Mutations in a minibinder against an Hcp family effector

A tyrosine on a β-strand, offering both its backbone and its ring to a partner, marks the binding site on the target, a bacterial Hcp family type VI secretion system effector. The binder is an 83-residue miniprotein. All structures and outcomes here are computed rather than measured, so each ranking is a model's prediction of binding.

Target sequence: MANLIYLKLTGVTQGLISAGCSSADSIGNKYQTSHEDEIFVYELMNRITRQDNVSLNPVEIRKPIDKATPLLAQALGDNEKLTCEFLFYRTSQSGGNELYFKMVLRDAIINDIQFFYPNSLTHNETQPQESISFKFASIEWEHVVARTSSFLLWTDSTY

Starting binder: GNHGGVLVLRLDIPEFMRRVAAAMRRRPKSAAEAEFRRRRVFLELMMETTEASEMPPALRAQLLAFHRSMLAEAEREFAEQQQ

This is the structural model for those sequences.
Amino acid sequence: MANLIYLKLTGVTQGLISAGCSSADSIGNKYQTSHEDEIFVYELMNRITRQDNVSLNPVEIRKPIDKATPLLAQALGDNEKLTCEFLFYRTSQSGGNELYFKMVLRDAIINDIQFFYPNSLTHNETQPQESISFKFASIEWEHVVARTSSFLLWTDSTY
Amino acid sequence: GNHGGVLVLRLDIPEFMRRVAAAMRRRPKSAAEAEFRRRRVFLELMMETTEASEMPPALRAQLLAFHRSMLAEAEREFAEQQQ
């Protein structure tokens, strides 16, 4: 079954930016109403590298252009501090979707936004979408499936 | 730019922020109205960007229709919130 990623996005000025972004009208065949206030995320990419020092590269996502997009543009323009809570779901053994992993960015800002529009001559089934790049002060991971949760806290320097 | 059949656009963020400030000179009556005005400014600027960009006519028409549809939905949502 599919793995699904949702983003609960909160800005210190605008509040809940992800409000209403995953209604049935916004994202097609989603059947869980508990995600109505979460942004649907197609892809997430992050790379953490080490040479002399640990480097926290921005988290990049790909998402549909949705009702949050103008608020994201505002957040970029204002350099607004954000909390980004990425929620990872998979099909459970009982057949429903279960949350199995979380990734949280704290004191984040939007670094870049790009818009991608498929050319109907070559890409006739892809919806308009955007990429968002987030810089952040900290990143946390939580493995939710085990009965005991563990938190991994990452800072921009360990040595 | 056009990259292998995908048009990439960027929003002119300084212009977007100037237009939002202008739209907010008259104080909005509610948070919902302020949000709607931001959405409208964004969509109008994206349509202008689409009109100004080099692209096949069929793609231009598709993008304009997409943004007009988003604006119509934003208008309906705002009208419903005023009930």

That tyrosine is target Y117. Binder L7 and L9 pair, backbone to backbone, with target Y117 and F115, and binder helix 3 lies against the Y117 side chain. Binder helices 1 and 2 cover a neighbouring target helix bearing P70, A73 and Q74. Mutations are always in the binder, and each design is compared with its parent, the best design so far.

1. F16->S/E35->Q/M70->V ranks far worse than the starting binder. In the parent, F16 rests on target A73 and Q74, E35 on target L71, and M70 on target I65 and D66. The mutant cannot be placed reliably on the target. Loss of nonpolar surface at positions 16 and 70 is a plausible cause, but no mutation is isolated.

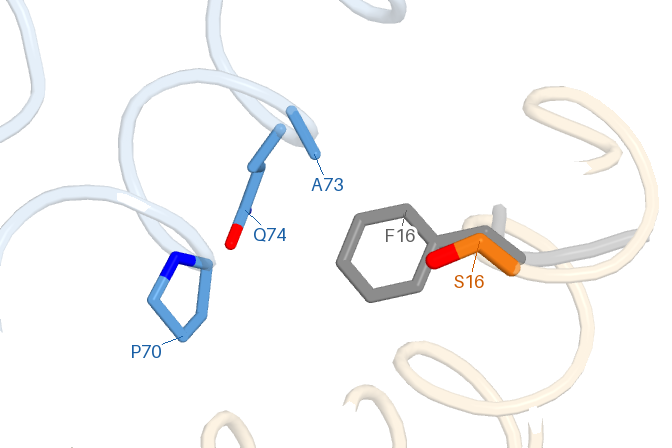
F16->S beside target P70, A73 and Q74, with the old side chain in gray, the new one in orange and target residues in blue. These views use one predicted model apiece and draw its polar contacts as dashes; the text counts only contacts that most of the models share.

2. With G4->L/M46->I/L63->W, the design ranks worse. Loop position 4 only grazes the target in either form. In helix 2, M46 spans target F115 and Y117, whereas the shorter, branched isoleucine reaches only F115. W63 in helix 3 keeps leucine's contact with target Y117 and adds P118 and P128, while contacts with target L71 and D66 disappear elsewhere. The large ring may gain its reach by shifting the helices.

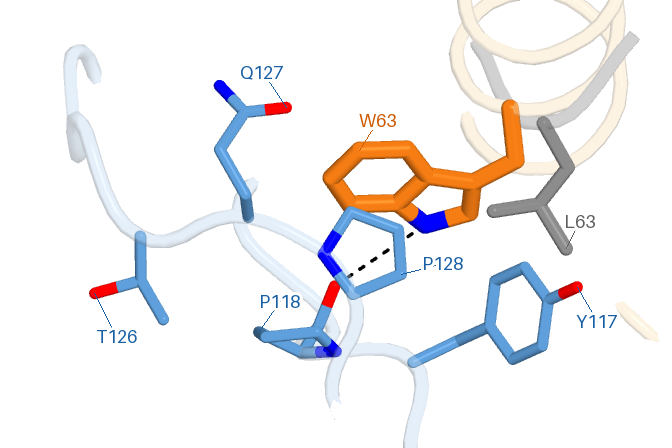
L63->W with target Y117, P118 and P128.

3. L7->W/T50->I ranks better and becomes the parent. Strand position 7 keeps its hydrogen bond with target Y117, which uses only backbone atoms. T50 in helix 2 has no stable target contact, and isoleucine just brushes Y117. A more nonpolar environment around the tyrosine may help, but these small differences do not explain the gain or assign it to either mutation.

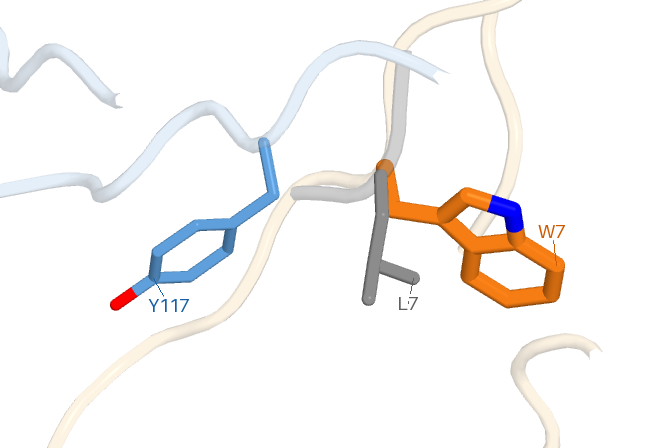
L7->W next to target Y117.

4. The single mutation F16->W ranks far worse. Phenylalanine in helix 1 lies against target A73 and Q74, and with tryptophan no dependable complex is predicted. Aromatic character alone is therefore insufficient. The larger double ring probably cannot fit where the binder and target helices meet.

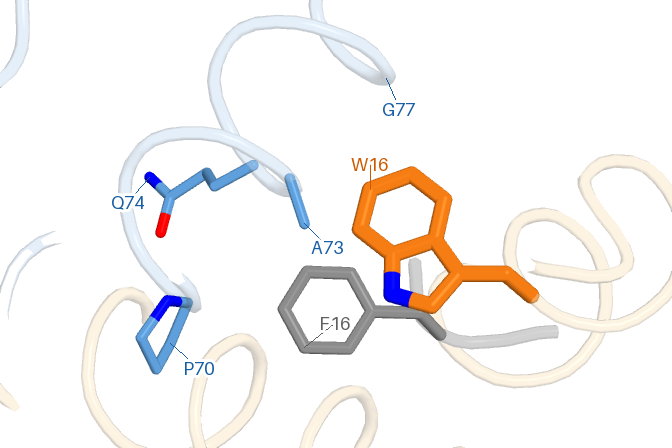
F16->W with target P70, A73, Q74 and G77.

5. G5->H/W7->L/I13->Y ranks far worse than the parent. Before mutation, G5 and W7 form backbone hydrogen bonds with target N119 and Y117, and I13 sits on target A73 and L76. Afterwards, the binder's placement is uncertain. Since the starting binder docks with leucine at position 7, suspicion falls on the added bulk at position 13, the loss of a flexible glycine just before the strand, or both.

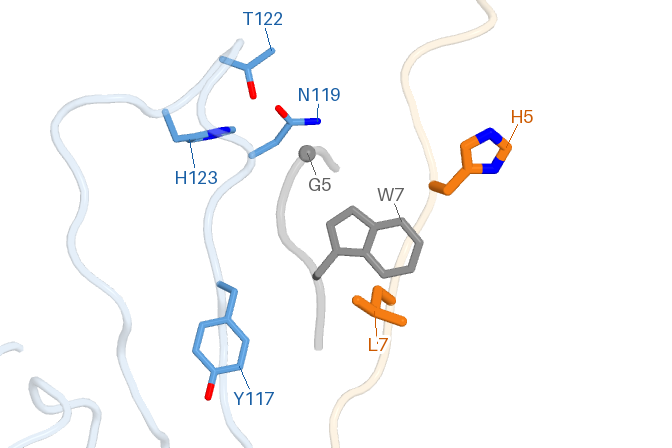
G5->H and W7->L, laid onto the parent's pose, near target Y117, N119, T122 and H123.

6. M70->L gives a design that ranks better, and it is carried forward. Methionine in helix 3 contacts target I65 and D66, while leucine only skims I65. Elsewhere, binder G5 and W7 gain hydrogen bonds to target N119, and binder R38 gains contact with target P70, although binder F42 leaves target A73. The shorter side chain may let the rest of the binder settle more favourably, despite touching less itself.

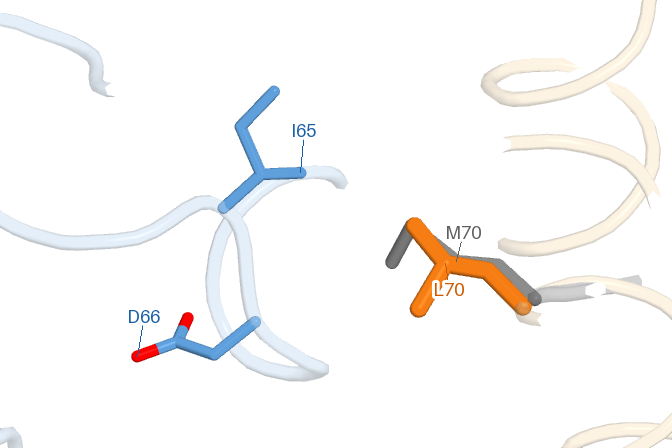
M70->L beside target I65 and D66.

7. The Q62->Y design ranks worse. Both side chains lie against target L121 from helix 3. Binder N2 gains a hydrogen bond to target N119, but binder M55 and L63 lose their contacts with target Y117 and L121, respectively. The ring finds no new partner and seems to disturb the nonpolar packing nearby.

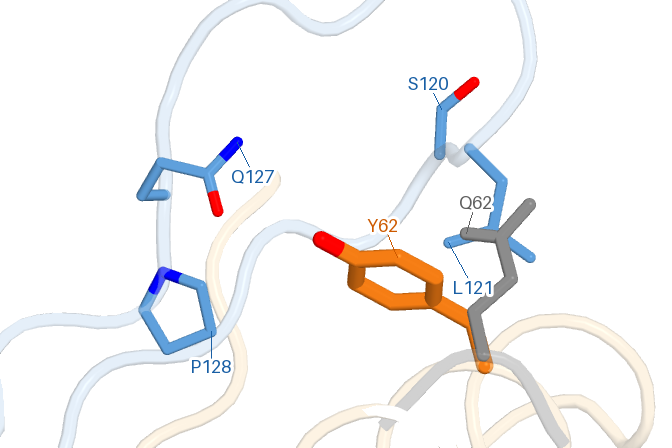
Q62->Y with target S120, L121, Q127 and P128.

8. Combining L9->H/F16->A/M55->I yields a worse rank. Histidine preserves the strand pairing with target F115 and the contact with Y117, though it puts a polar ring where leucine was. Alanine gives up phenylalanine's hold on target A73 and Q74, and loop residue 55 no longer reaches target Y117. The hydrogen bonds from binder R38 to target Q74 and from binder H67 to target Y117 also vanish. Thinner coverage of both the target helix and the tyrosine probably accounts for the decline.

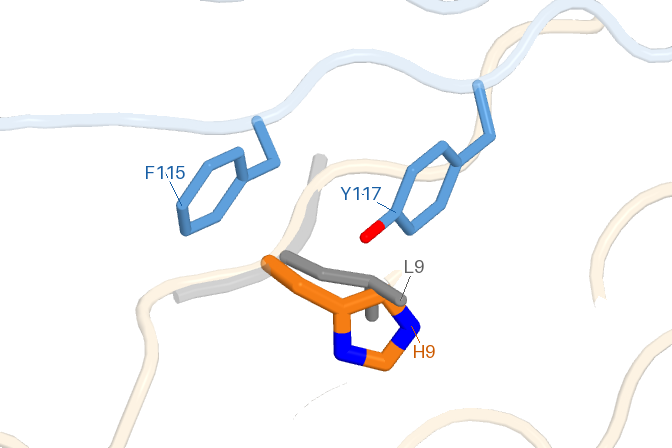
L9->H alongside target F115 and Y117.

9. On its own, H67->L ranks worse. Histidine in helix 3 both touches and hydrogen-bonds to target Y117, whereas leucine cannot form that bond and makes no lasting target contact. Binder I50 moves against Y117, but binder R38 loses its contact with target P70 and its bond to Q74, and binder Q62 leaves target L121. The tyrosine appears to need a polar partner here as well as nonpolar cover.

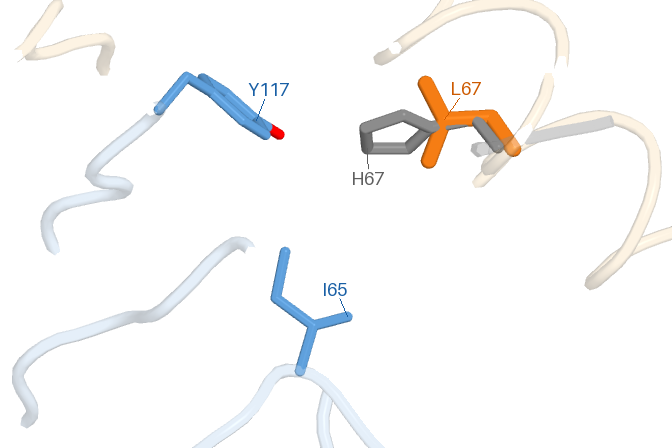
H67->L with target I65 and Y117.

10. V8->Y/F42->Y/Q62->L ranks far worse. On the strand, Y8 meets the same target residues as valine, Q114 and F116. In helix 2, Y42 keeps target T69, P70 and F115 and adds A73. L62 loses target L121, and binder R38 and R39 draw away from target P70 and K67. Burying a hydroxyl in the largely nonpolar patch around position 42 could be costly, although the other mutations may contribute.

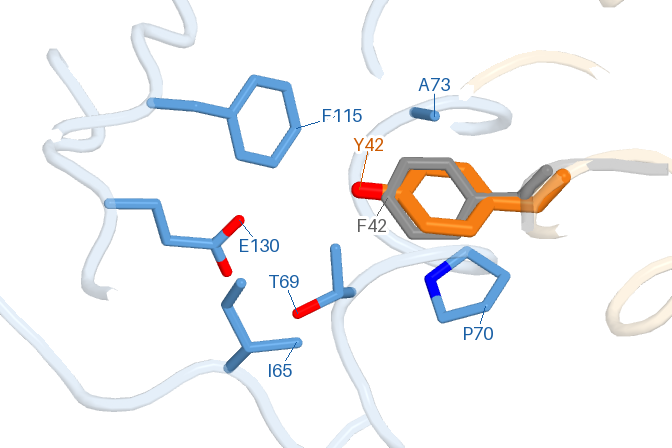
F42->Y among target I65, T69, P70, A73 and F115.

11. The design carrying R10->H/F42->W/Q62->M ranks far worse. R10, just past the binder strand, forms a salt bridge with target D112. The shorter, mostly neutral histidine trades this for a hydrogen bond to target Q114. W42 adds target I65 to the contacts of phenylalanine, and M62 stays on target L121. The lost charge pair and crowding at position 42 are both plausible causes, and this design cannot separate them.

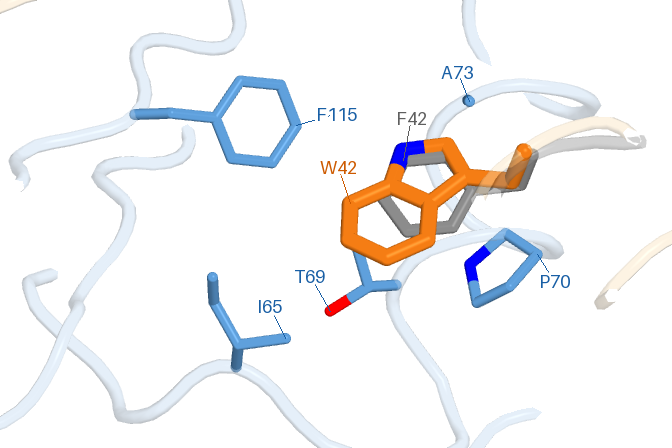
F42->W with target I65, T69, P70, A73 and F115.

12. For M17->A/R38->Y/F66->L, the rank is far worse. In the parent, M17 covers target Q74 and G77, R38 touches target P70 and hydrogen-bonds to Q74, and F66 rests on target P128. The mutant has no trustworthy bound arrangement from which to read contacts. Shortening two nonpolar side chains and replacing a flexible hydrogen-bond donor with a rigid ring may undermine all three helices' contacts at once.

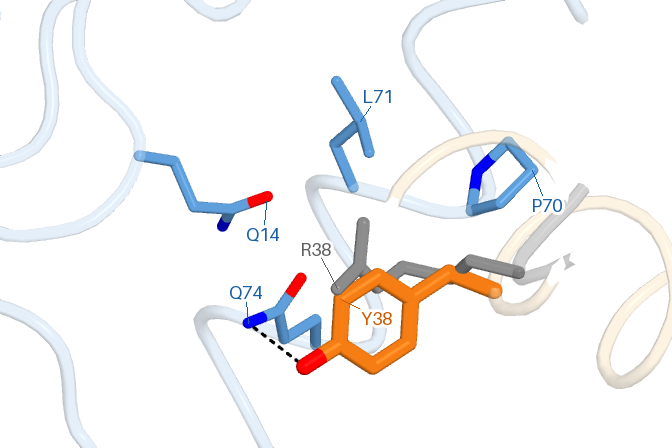
R38->Y near target P70, L71 and Q74.

13. V6->T/L59->Q/L63->V ranks better and replaces the parent. V6 makes only glancing contacts, whereas threonine, also well suited to a strand, settles on target F116 and P118. In helix 3, Q59 gives up leucine's contact with target P118, keeps N119 and hydrogen-bonds to the backbone of Y117. V63 retains target Y117 but releases L121. The extra bonds to target N119 gained in design 6 are lost. Satisfying a target backbone group with the glutamine amide may drive the gain, but the credit belongs to the set.

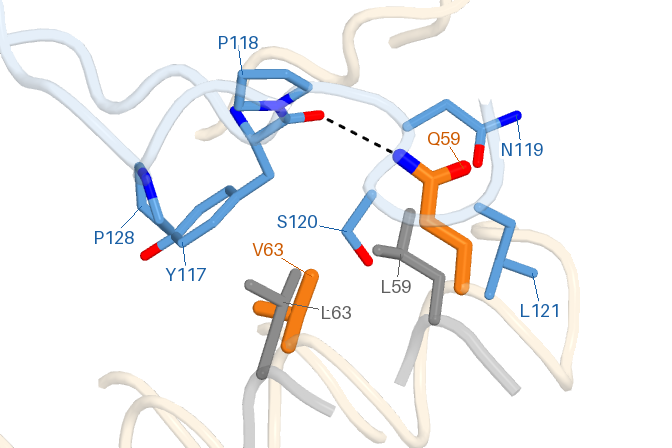
L59->Q and L63->V with target Y117, P118, N119 and L121.

14. I13->Y alone ranks worse. Tyrosine in helix 1 touches target A73 and L76, as isoleucine does. Contacts with target I65, L71 and A73 appear elsewhere, but binder M17 loses target Q74, and binder R38 loses its Q74 hydrogen bond and P70 contact. The larger ring probably shifts the binder along the target helix, which may also contribute to the outcome of design 5.

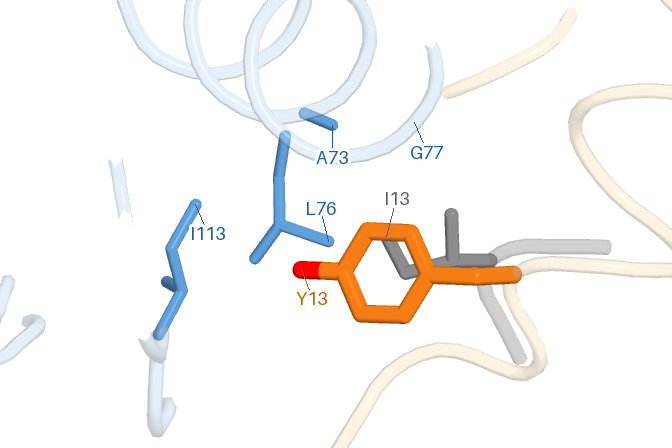
I13->Y beside target A73, L76, G77 and I113.

15. L9->Q/F16->Y ranks about level with the parent, which is retained. Glutamine maintains the backbone pairing with target F115 and the contact with Y117. Y16 keeps target A73, exchanges Q74 for P70 and hydrogen-bonds to the P70 backbone. Binder R38 moves from target P70 and Q74 to L71, and target Y117 gains binder W7 but loses M46. Gains and losses may cancel, and a single six-membered ring appears acceptable at position 16 even with a hydroxyl.

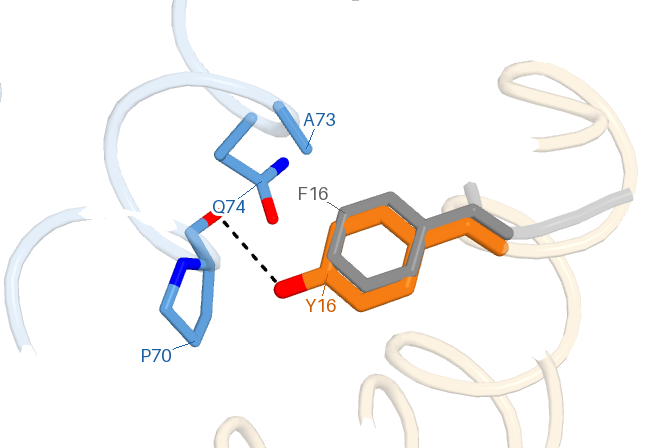
F16->Y with target P70, A73 and Q74.

Design 13 is the best overall. It carries V6->T/L7->W/T50->I/L59->Q/L63->V/M70->L, ranks far better than the starting binder and has a confidently predicted interface.

Final binder: GNHGGTWVLRLDIPEFMRRVAAAMRRRPKSAAEAEFRRRRVFLELMMETIEASEMPPAQRAQVLAFHRSLLAEAEREFAEQQQ

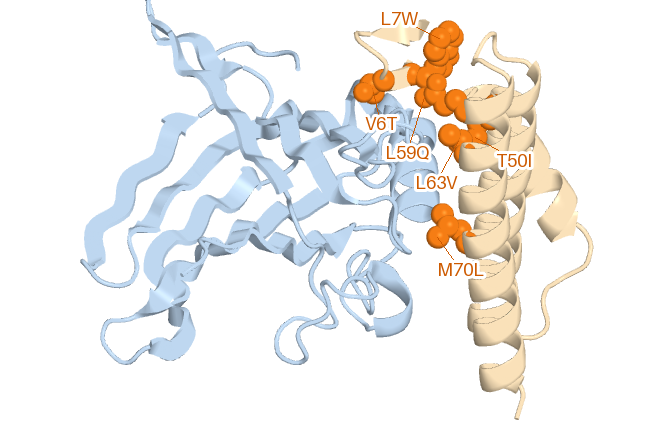
The whole final complex, with the target in pale blue, the binder in pale orange and side chains that differ from the start as orange spheres.

The predictions favour a binder that pairs with the target strand and surrounds Y117. The backbones of binder G5, W7 and L9 bond to target N119, Y117 and F115, while the small, branched T6 and V8 lie on target F116 and R10 pairs with target D112. Around the tyrosine, the preferred arrangement combines nonpolar cover from binder M46, M55 and V63 with hydrogen bonds from H67 and Q59. Of these, only H67 is supported by a single mutation.

Against the target helix, the predictions favour a closely sized fit: a branched aliphatic residue at binder position 13, a single aromatic ring at 16, methionine at 17, a hydrogen-bonding arginine at 38 and phenylalanine at 42. The evidence for the last three comes only from combined mutations. In helix 3, leucine is preferred to methionine at 70. The clearest choices to avoid are tryptophan at 16, tyrosine at 13 or 62, and leucine at 67. Small residues at 16 and larger rings at 42 are also suspect, since they occur only in combinations that rank worse.